Substitutions in a minibinder against a TIR domain-containing protein

The target is the CD-NTase-associated protein 12/Pycsar effector protein TIR domain-containing protein from unclassified Candidatus Peregrinibacteria.

Target sequence: MLDFSVEKIQNTIMKVFLSYRFIGEDPRVLKEIIHEICKSLEKAGHSHFCSFWKEDFFNENKFTHQQILEYALKELEGSDVYLAFIKSKDKSEGMLLEAGYALAKKKKFYLAIQKGIGTTFMRKIADKIVEFETLEELYDKLGKLK

Starting sequence of the 85-residue binder: NVRFAGLSPPIFEAVITALRLLFDDIAEAIEAMREGKDPEKGKEKVKERVSEIIRIVKANKVGLVVEEDMSDEELQEYAELFRKL

Computed backbone of the complex, before any changes:
Amino acid sequence: MLDFSVEKIQNTIMKVFLSYRFIGEDPRVLKEIIHEICKSLEKAGHSHFCSFWKEDFFNENKFTHQQILEYALKELEGSDVYLAFIKSKDKSEGMLLEAGYALAKKKKFYLAIQKGIGTTFMRKIADKIVEFETLEELYDKLGKLK
Amino acid sequence: NVRFAGLSPPIFEAVITALRLLFDDIAEAIEAMREGKDPEKGKEKVKERVSEIIRIVKANKVGLVVEEDMSDEELQEYAELFRKL
Repeated sequence: MLDFSVEKIQNTIMKVFLSYRFIGEDPRVLKEIIHEICKSLEKAGHSHFCSFWKEDFFNENKFTHQQILEYALKELEGSDVYLAFIKSKDKSEGMLLEAGYALAKKKKFYLAIQKGIGTTFMRKIADKIVEFETLEELYDKLGKLK
Repeated sequence: NVRFAGLSPPIFEAVITALRLLFDDIAEAIEAMREGKDPEKGKEKVKERVSEIIRIVKANKVGLVVEEDMSDEELQEYAELFRKL
């Protein structure tokens, strides 16, 4: 019985930086997805950062695109895990720069990617790949993320 | 020669690491094509990665000349360059 408790204690709480494609997405759909991803990470016991929730702060302080990226990279530096969320073949410069920084800072690199999306260099560099066919499958897997 | 004028330290680090990864992927694809492995898939990958590099270079005003018609040898030279940066 104590062996189960010891194994559960090995489940480390992490701060997860969520990277996602924003430009070209429907904001209402994206908001719901990011909300559910964040809830799932919390269910797994993790904290998270996502620039999506900082939009009012950026607008009120008149952040440029570069300043928003700098803010995000500072948060990523303070995080344990870089988590890329990919459900589209469309490319995102912001995600590429954040991924580059995550590697430069030697962060754990996790990739949540929809099955059927082809080769990205992120697949070959990820420490953990969470493939999904449906968003519900993704949310379930992220709720158990270690 | 590569120039990164006007980039803050975190942006510079992000850009150079992203470009290194993209050029490494290109070099790997070129090597695979030379070994006779799926040359059409390799050509498509190189074209896609070059397009991604061009977008990053333009968006961040990097002083790097990258064109869609660069030779495999020129692309491999850039991959070597970015490994040393």

All structures and effects here come from computing and comparing models of the complex, and none is measured.

The first variant makes Val15→Ala in the binder's first helix, where valine rests against target Leu97. With this substitution, the binder may well bind far less avidly, according to the prediction. No reliable bound arrangement emerges. Alanine lacks valine's two methyl groups and probably leaves Leu97 poorly covered. The starting design remains the parent sequence.

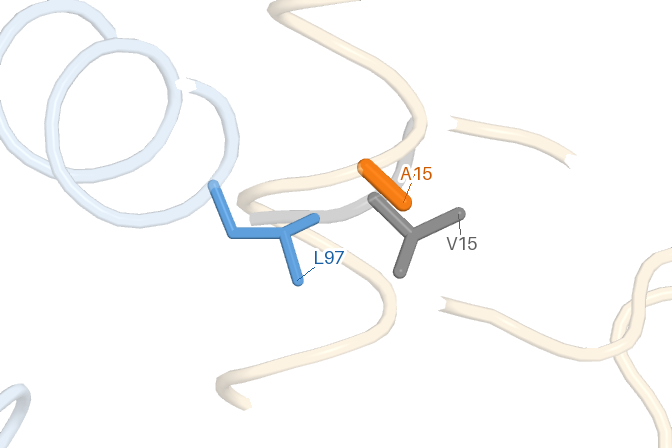
Val15→Ala beside target Leu97, with the old side chain in gray, the new one in orange and the target in blue. Throughout, dashed lines are the polar contacts of just the one model drawn; only those that persist from model to model count as bonds in the text.

Leu21→Val changes a first-helix residue that touches target Leu103 and Phe121. As a result, predicted affinity is gained. Valine keeps the Phe121 contact, while binder Thr17 picks up Leu103 and binder Pro10 leaves target Leu73. The shorter hydrophobic side chain may let the helix settle more comfortably. This variant becomes the parent sequence.

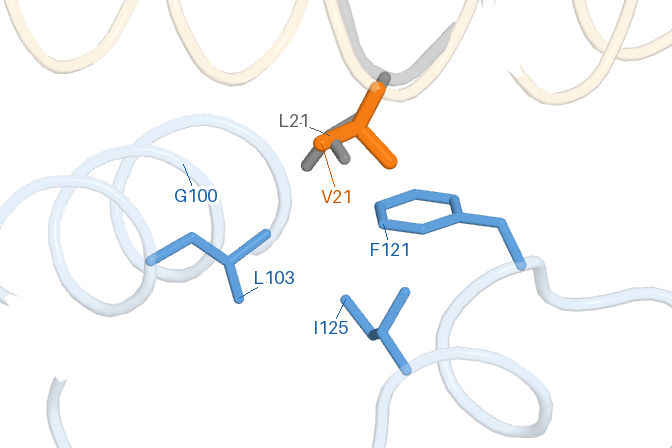
Leu21→Val with target Gly100, Leu103, Phe121 and Ile125.

Ile11→Gly removes a first-helix side chain that lies against target Gln66, Leu69 and Glu70. In silico, this should lower affinity sharply. The binder can no longer be placed with confidence. Glycine offers no side chain to bury and tends to loosen helices, and either effect could be responsible. Ile11 stays.

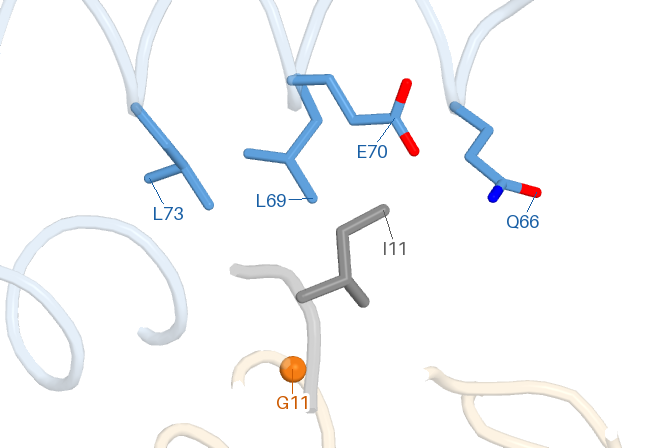
Ile11→Gly laid onto the parent's pose, with target Gln66, Leu69, Glu70 and Leu73.

Arg55→Tyr falls in the binder's second helix, where arginine only grazes target Lys91 and Glu93. With tyrosine, the binder is predicted to hold the target more firmly. The ring lies along target Lys91, Ser92 and Glu93. Binder Ser51 gains a hydrogen bond to Lys91, while binder Glu52 loses its salt bridge to it. A neutral ring probably covers this stretch better than a flexible positive charge next to a lysine. Tyr55 joins Val21 in the parent sequence.

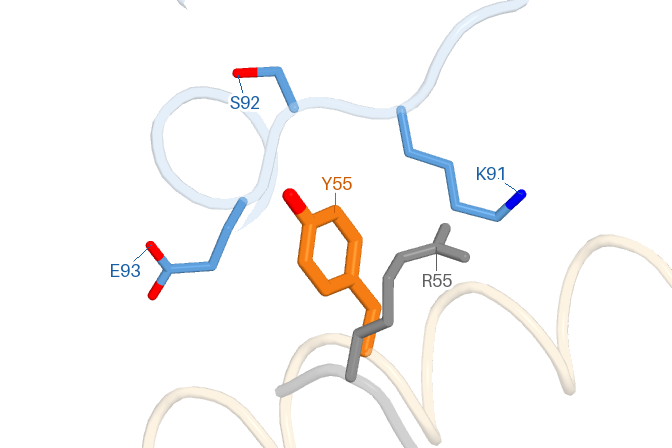
Arg55→Tyr with target Lys91, Ser92 and Glu93.

Pro10→Asp replaces a proline early in the first helix that leans on target Tyr101. The substitution weakens predicted binding. Aspartate still touches Tyr101 and adds a hydrogen bond to it, but binder Val21 loses the contact with target Leu103 that it makes in the current parent. The new bond may not repay the cost of partly shielding a charge from water. Proline is kept.

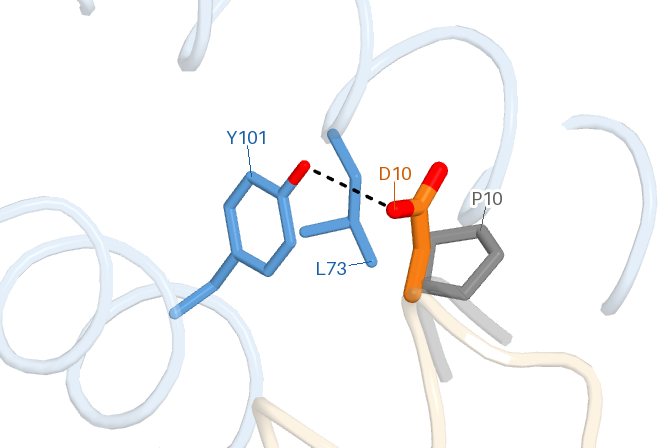
Pro10→Asp with target Leu73 and Tyr101.

Pro10→Trp puts a large aromatic group where proline touches only target Tyr101. With tryptophan, the modelled binder may well bind less avidly. It reaches target Leu73 and Lys74 as well as Tyr101, so the contacts alone do not explain the decline. The rigid ring may be awkward to accommodate, and the variant is set aside.

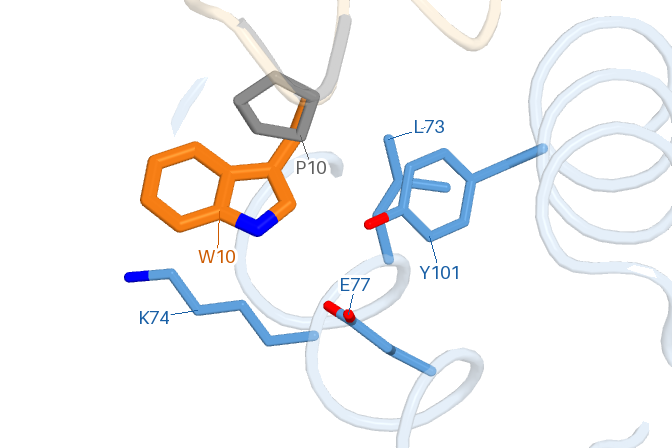
Pro10→Trp with target Leu73, Lys74, Glu77 and Tyr101.

Asn60→Met replaces a second-helix residue that hydrogen-bonds to target Glu93. As a result, some computed affinity is lost. Methionine finds no stable partner, and the interface shifts: binder Glu52 gains contact with target Phe121, including a bond to its backbone, and binder Tyr55 reaches target Leu96. Meanwhile binder Glu13, Val15 and Val21 lose their packing against target Tyr101, Leu97 and Leu103, respectively. Asn60 may help keep both helices aligned, and it is retained.

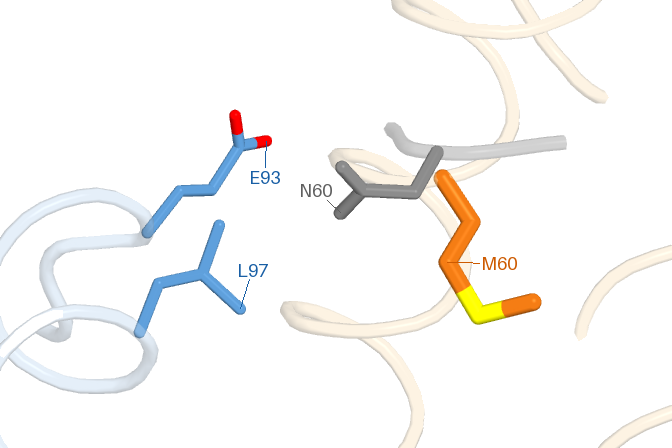
Asn60→Met with target Glu93 and Leu97.

Ala18→Ser adds a hydroxyl to a first-helix residue in marginal contact with target Leu96 and Gly100. In silico, this should leave affinity about the same. Serine hydrogen-bonds to the backbone of Leu96, while binder Arg49 loses contact with target Thr120. The bond perhaps just offsets the cost of burying a polar group. The parent sequence keeps alanine.

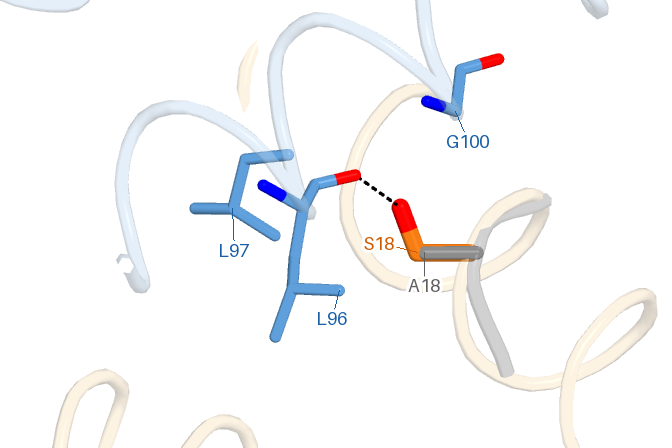
Ala18→Ser with target Leu96, Leu97 and Gly100.

Asp72→Glu lengthens a side chain in the binder's third helix that has no persistent contact with the target. With glutamate, the binder is expected to hold the target about as firmly. The new residue also finds no partner, and keeping the same charge away from the interface presumably changes little. It is not carried forward.

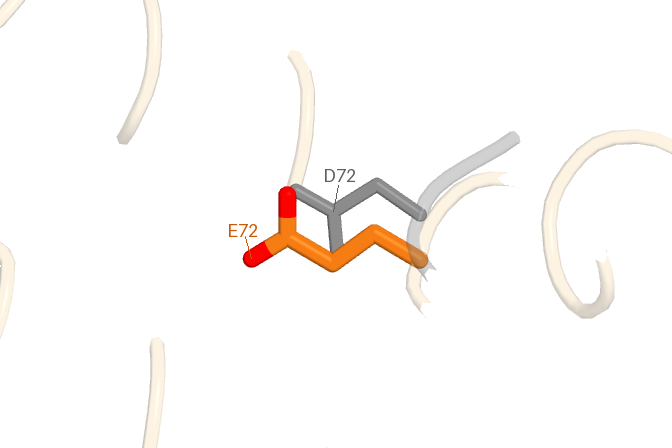
Asp72→Glu, with no target residue near enough to be drawn.

Ala14→Tyr enlarges a first-helix residue that sits against target Leu97 and Tyr101. The substitution greatly weakens predicted binding. The model yields no dependable complex, which suggests that a space suited to a methyl group cannot take a ring. Ala14 stays.

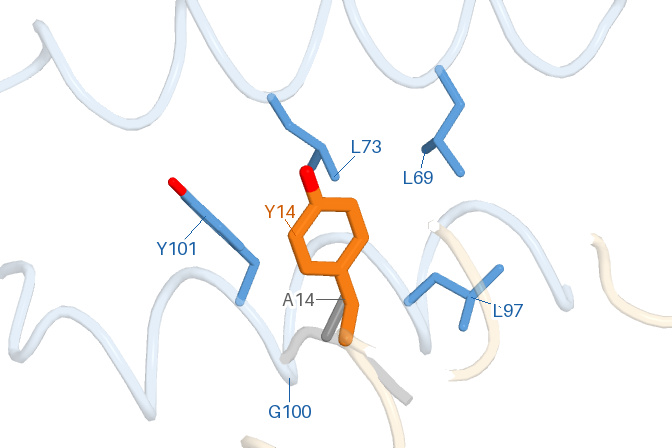
Ala14→Tyr with target Leu69, Leu73, Leu97, Gly100 and Tyr101.

Ile11→Phe puts an aromatic side chain where isoleucine meets target Gln66, Leu69 and Glu70. With phenylalanine, the modelled binder may well bind much less avidly. The ring keeps those partners and adds target Leu73, but binder Ile56 loses target Leu97. The extra bulk may disturb how the binder sits, so hydrophobicity alone seems insufficient here. Isoleucine is retained.

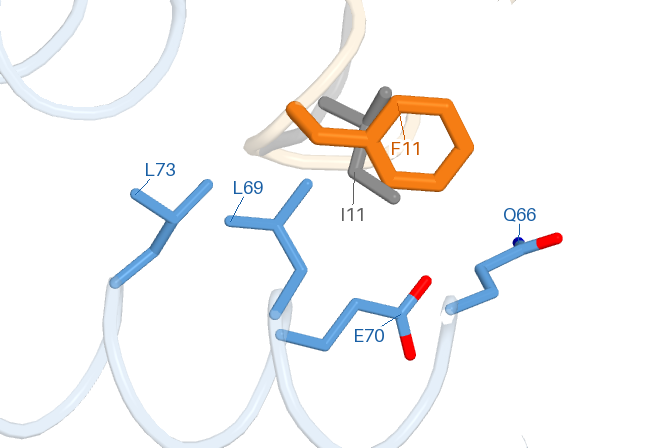
Ile11→Phe with target Gln66, Leu69, Glu70 and Leu73.

Pro10→Ile exchanges the proline on target Tyr101 for a branched aliphatic residue. As a result, predicted affinity is neither appreciably gained nor lost. Isoleucine touches target Glu70, Leu73, Lys74 and Tyr101, while binder Ile11 gives up target Gln66. The wider contact may simply trade against its neighbor's fit. The parent sequence is unchanged.

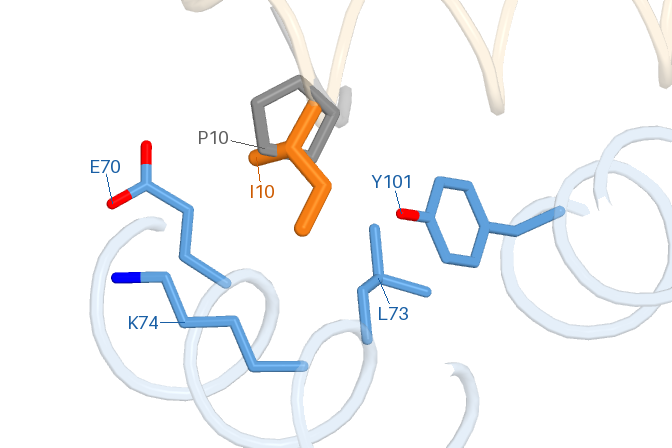
Pro10→Ile with target Glu70, Leu73, Lys74 and Tyr101.

Glu13→Tyr replaces a first-helix glutamate that touches target Tyr101 and Ala104 and forms a salt bridge with target Lys105. In silico, this should lower affinity substantially. Tyrosine lies against Tyr101 and Lys105, but the salt bridge and the Ala104 contact disappear, and binder Arg49 leaves target Thr120. Aromatic packing apparently cannot replace the charge pair, and Glu13 stays.

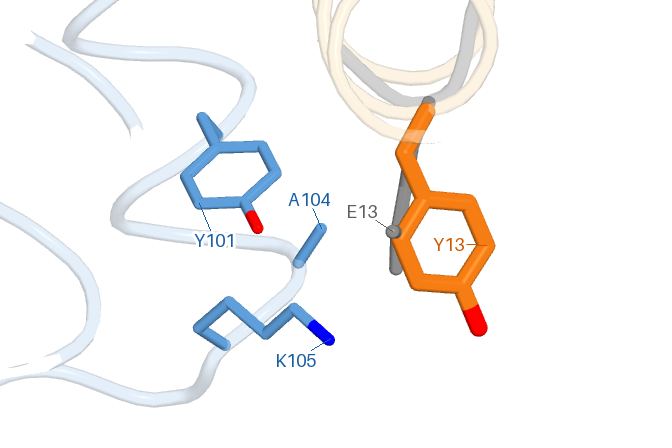
Glu13→Tyr with target Tyr101, Ala104 and Lys105.

Ile11→Glu brings a negative charge to the position touching target Gln66, Leu69 and Glu70. With glutamate, the binder is predicted to hold the target far less firmly. Its placement becomes uncertain. A carboxylate is probably a poor partner for nonpolar Leu69 and may be repelled by Glu70. The parent sequence keeps Ile11.

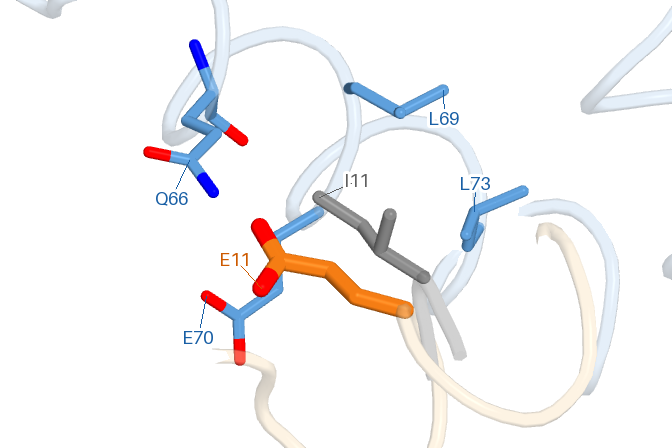
Ile11→Glu with target Gln66, Leu69, Glu70 and Leu73.

Pro10→Met places a flexible nonpolar chain where proline meets target Tyr101. The substitution has essentially no effect on predicted binding and is not adopted. Methionine adds target Leu73 and Lys74, while binder Ile11 loses target Gln66 and binder Arg49 loses target Phe121. The position seems to tolerate medium-sized nonpolar residues without rewarding their longer reach.

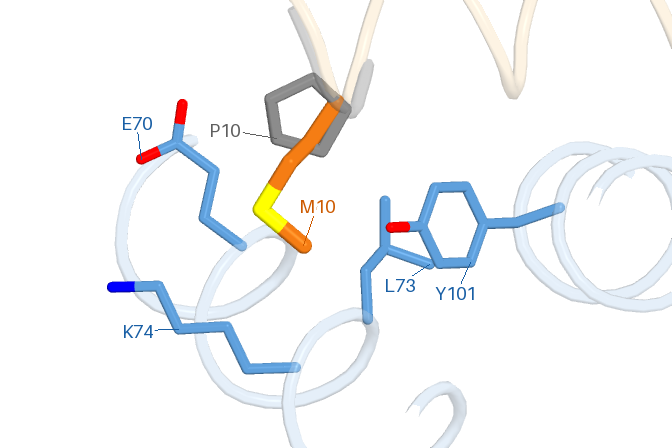
Pro10→Met with target Glu70, Leu73, Lys74 and Tyr101.

Ile56→Glu changes a second-helix residue that rests on target Leu96 and Leu97. With glutamate, the modelled binder may well bind far less avidly. No convincing bound structure is found. Pressing a charge against two leucines, with nothing to neutralize it, is the likely problem. Ile56 is kept.

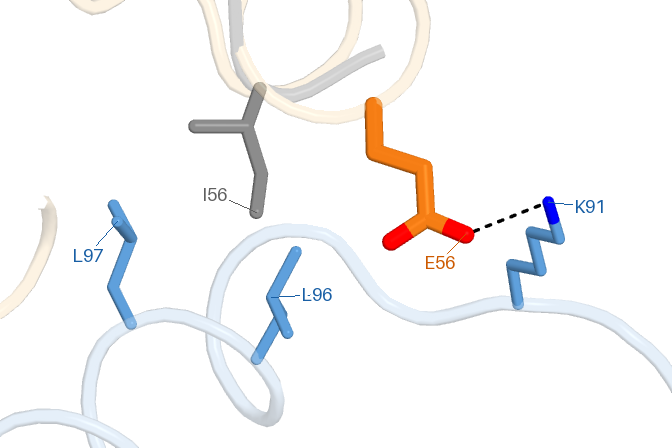
Ile56→Glu with target Lys91, Leu96 and Leu97.

Asp25→Leu replaces a first-helix aspartate that forms a salt bridge with target Lys124. As a result, much of the predicted affinity is lost. Leucine touches target Phe121 and Lys124 but cannot pair with the charge, and binder Arg49 loses target Thr120. As at binder position 13, the salt bridge appears to be worth more than the packing that replaces it. Asp25 stays.

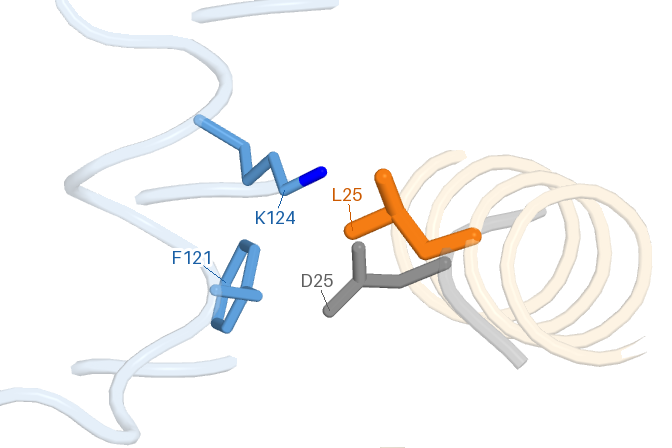
Asp25→Leu with target Phe121 and Lys124.

Ala14→Trp puts the largest side chain where alanine meets target Leu97 and Tyr101. In silico, this should lower affinity severely. As with tyrosine, the binder cannot be positioned reliably, probably because the ring keeps the first helix from approaching the target. Alanine is retained.

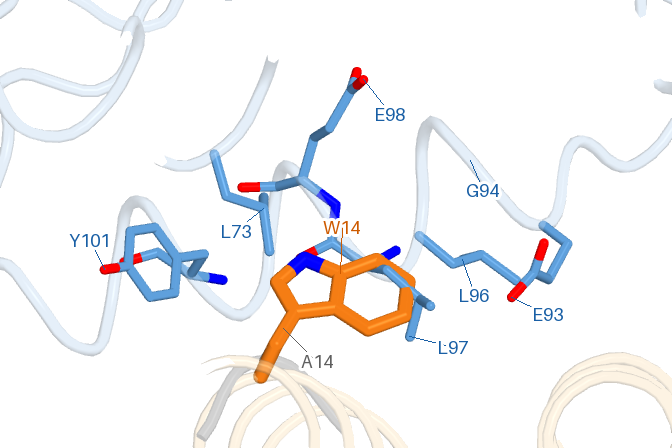
Ala14→Trp laid onto the parent's pose, with nearby target residues including Leu73, Leu96, Leu97 and Tyr101.

Val21→Leu restores the starting residue where valine now touches target Leu103 and Phe121. With leucine, the binder is predicted to hold the target much less firmly. Leucine meets the same partners, while binder Arg49 loses Phe121, a modest change that does not readily explain so large a drop. The direction agrees with the earlier comparison at this position and again suggests that the shorter side chain fits better. Val21 stays.

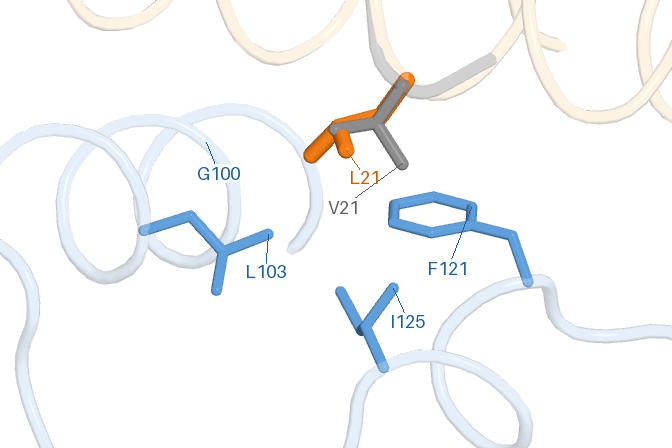
Val21→Leu with target Gly100, Leu103, Phe121 and Ile125.

The best design overall carries Leu21→Val and Arg55→Tyr. It is predicted to bind far better than the starting design, and its interface is modelled with confidence.

Final sequence: NVRFAGLSPPIFEAVITALRVLFDDIAEAIEAMREGKDPEKGKEKVKERVSEIIYIVKANKVGLVVEEDMSDEELQEYAELFRKL

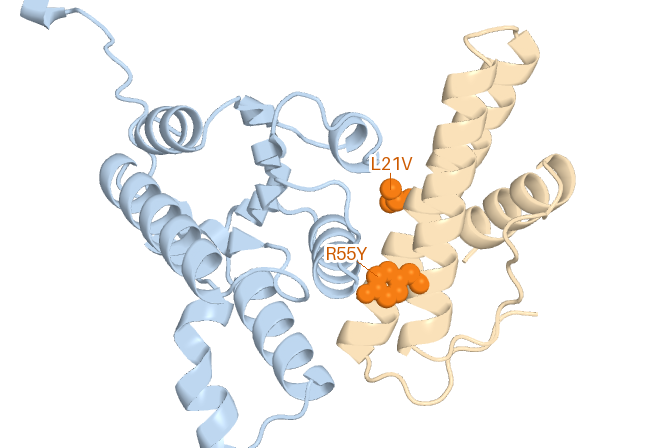
The whole final complex, with the target in pale blue, the binder in pale orange and the substituted Val21 and Tyr55 side chains as orange spheres.

The predictions favor a binder that covers the target's hydrophobic helical surface with closely sized nonpolar side chains. On the binder, that means isoleucine at 11 against target Leu69, alanine at 14 and valine at 15 against target Leu97, valine at 21 against target Leu103 and Phe121, and isoleucine at 56 against target Leu96 and Leu97. Around this core, they favor tyrosine at 55 along target Lys91 to Glu93, a hydrogen-bonding asparagine at 60 for target Glu93, and acidic residues at 13 and 25 for target Lys105 and Lys124, respectively.

The same predictions argue against aromatic rings at binder positions 11 and 14, trimming 11 or 15, leucine at 21, negative charge at 10, 11 or 56, and trading the polar partners at 13, 25 or 60 for more hydrophobic ones. Position 10 accepts proline, isoleucine or methionine but fares worse with tryptophan, while serine at 18 and glutamate at 72 make little difference. Touching more of this target does not by itself improve predicted binding, which appears to depend on a close fit that leaves the salt bridges to target Lys105 and Lys124 intact.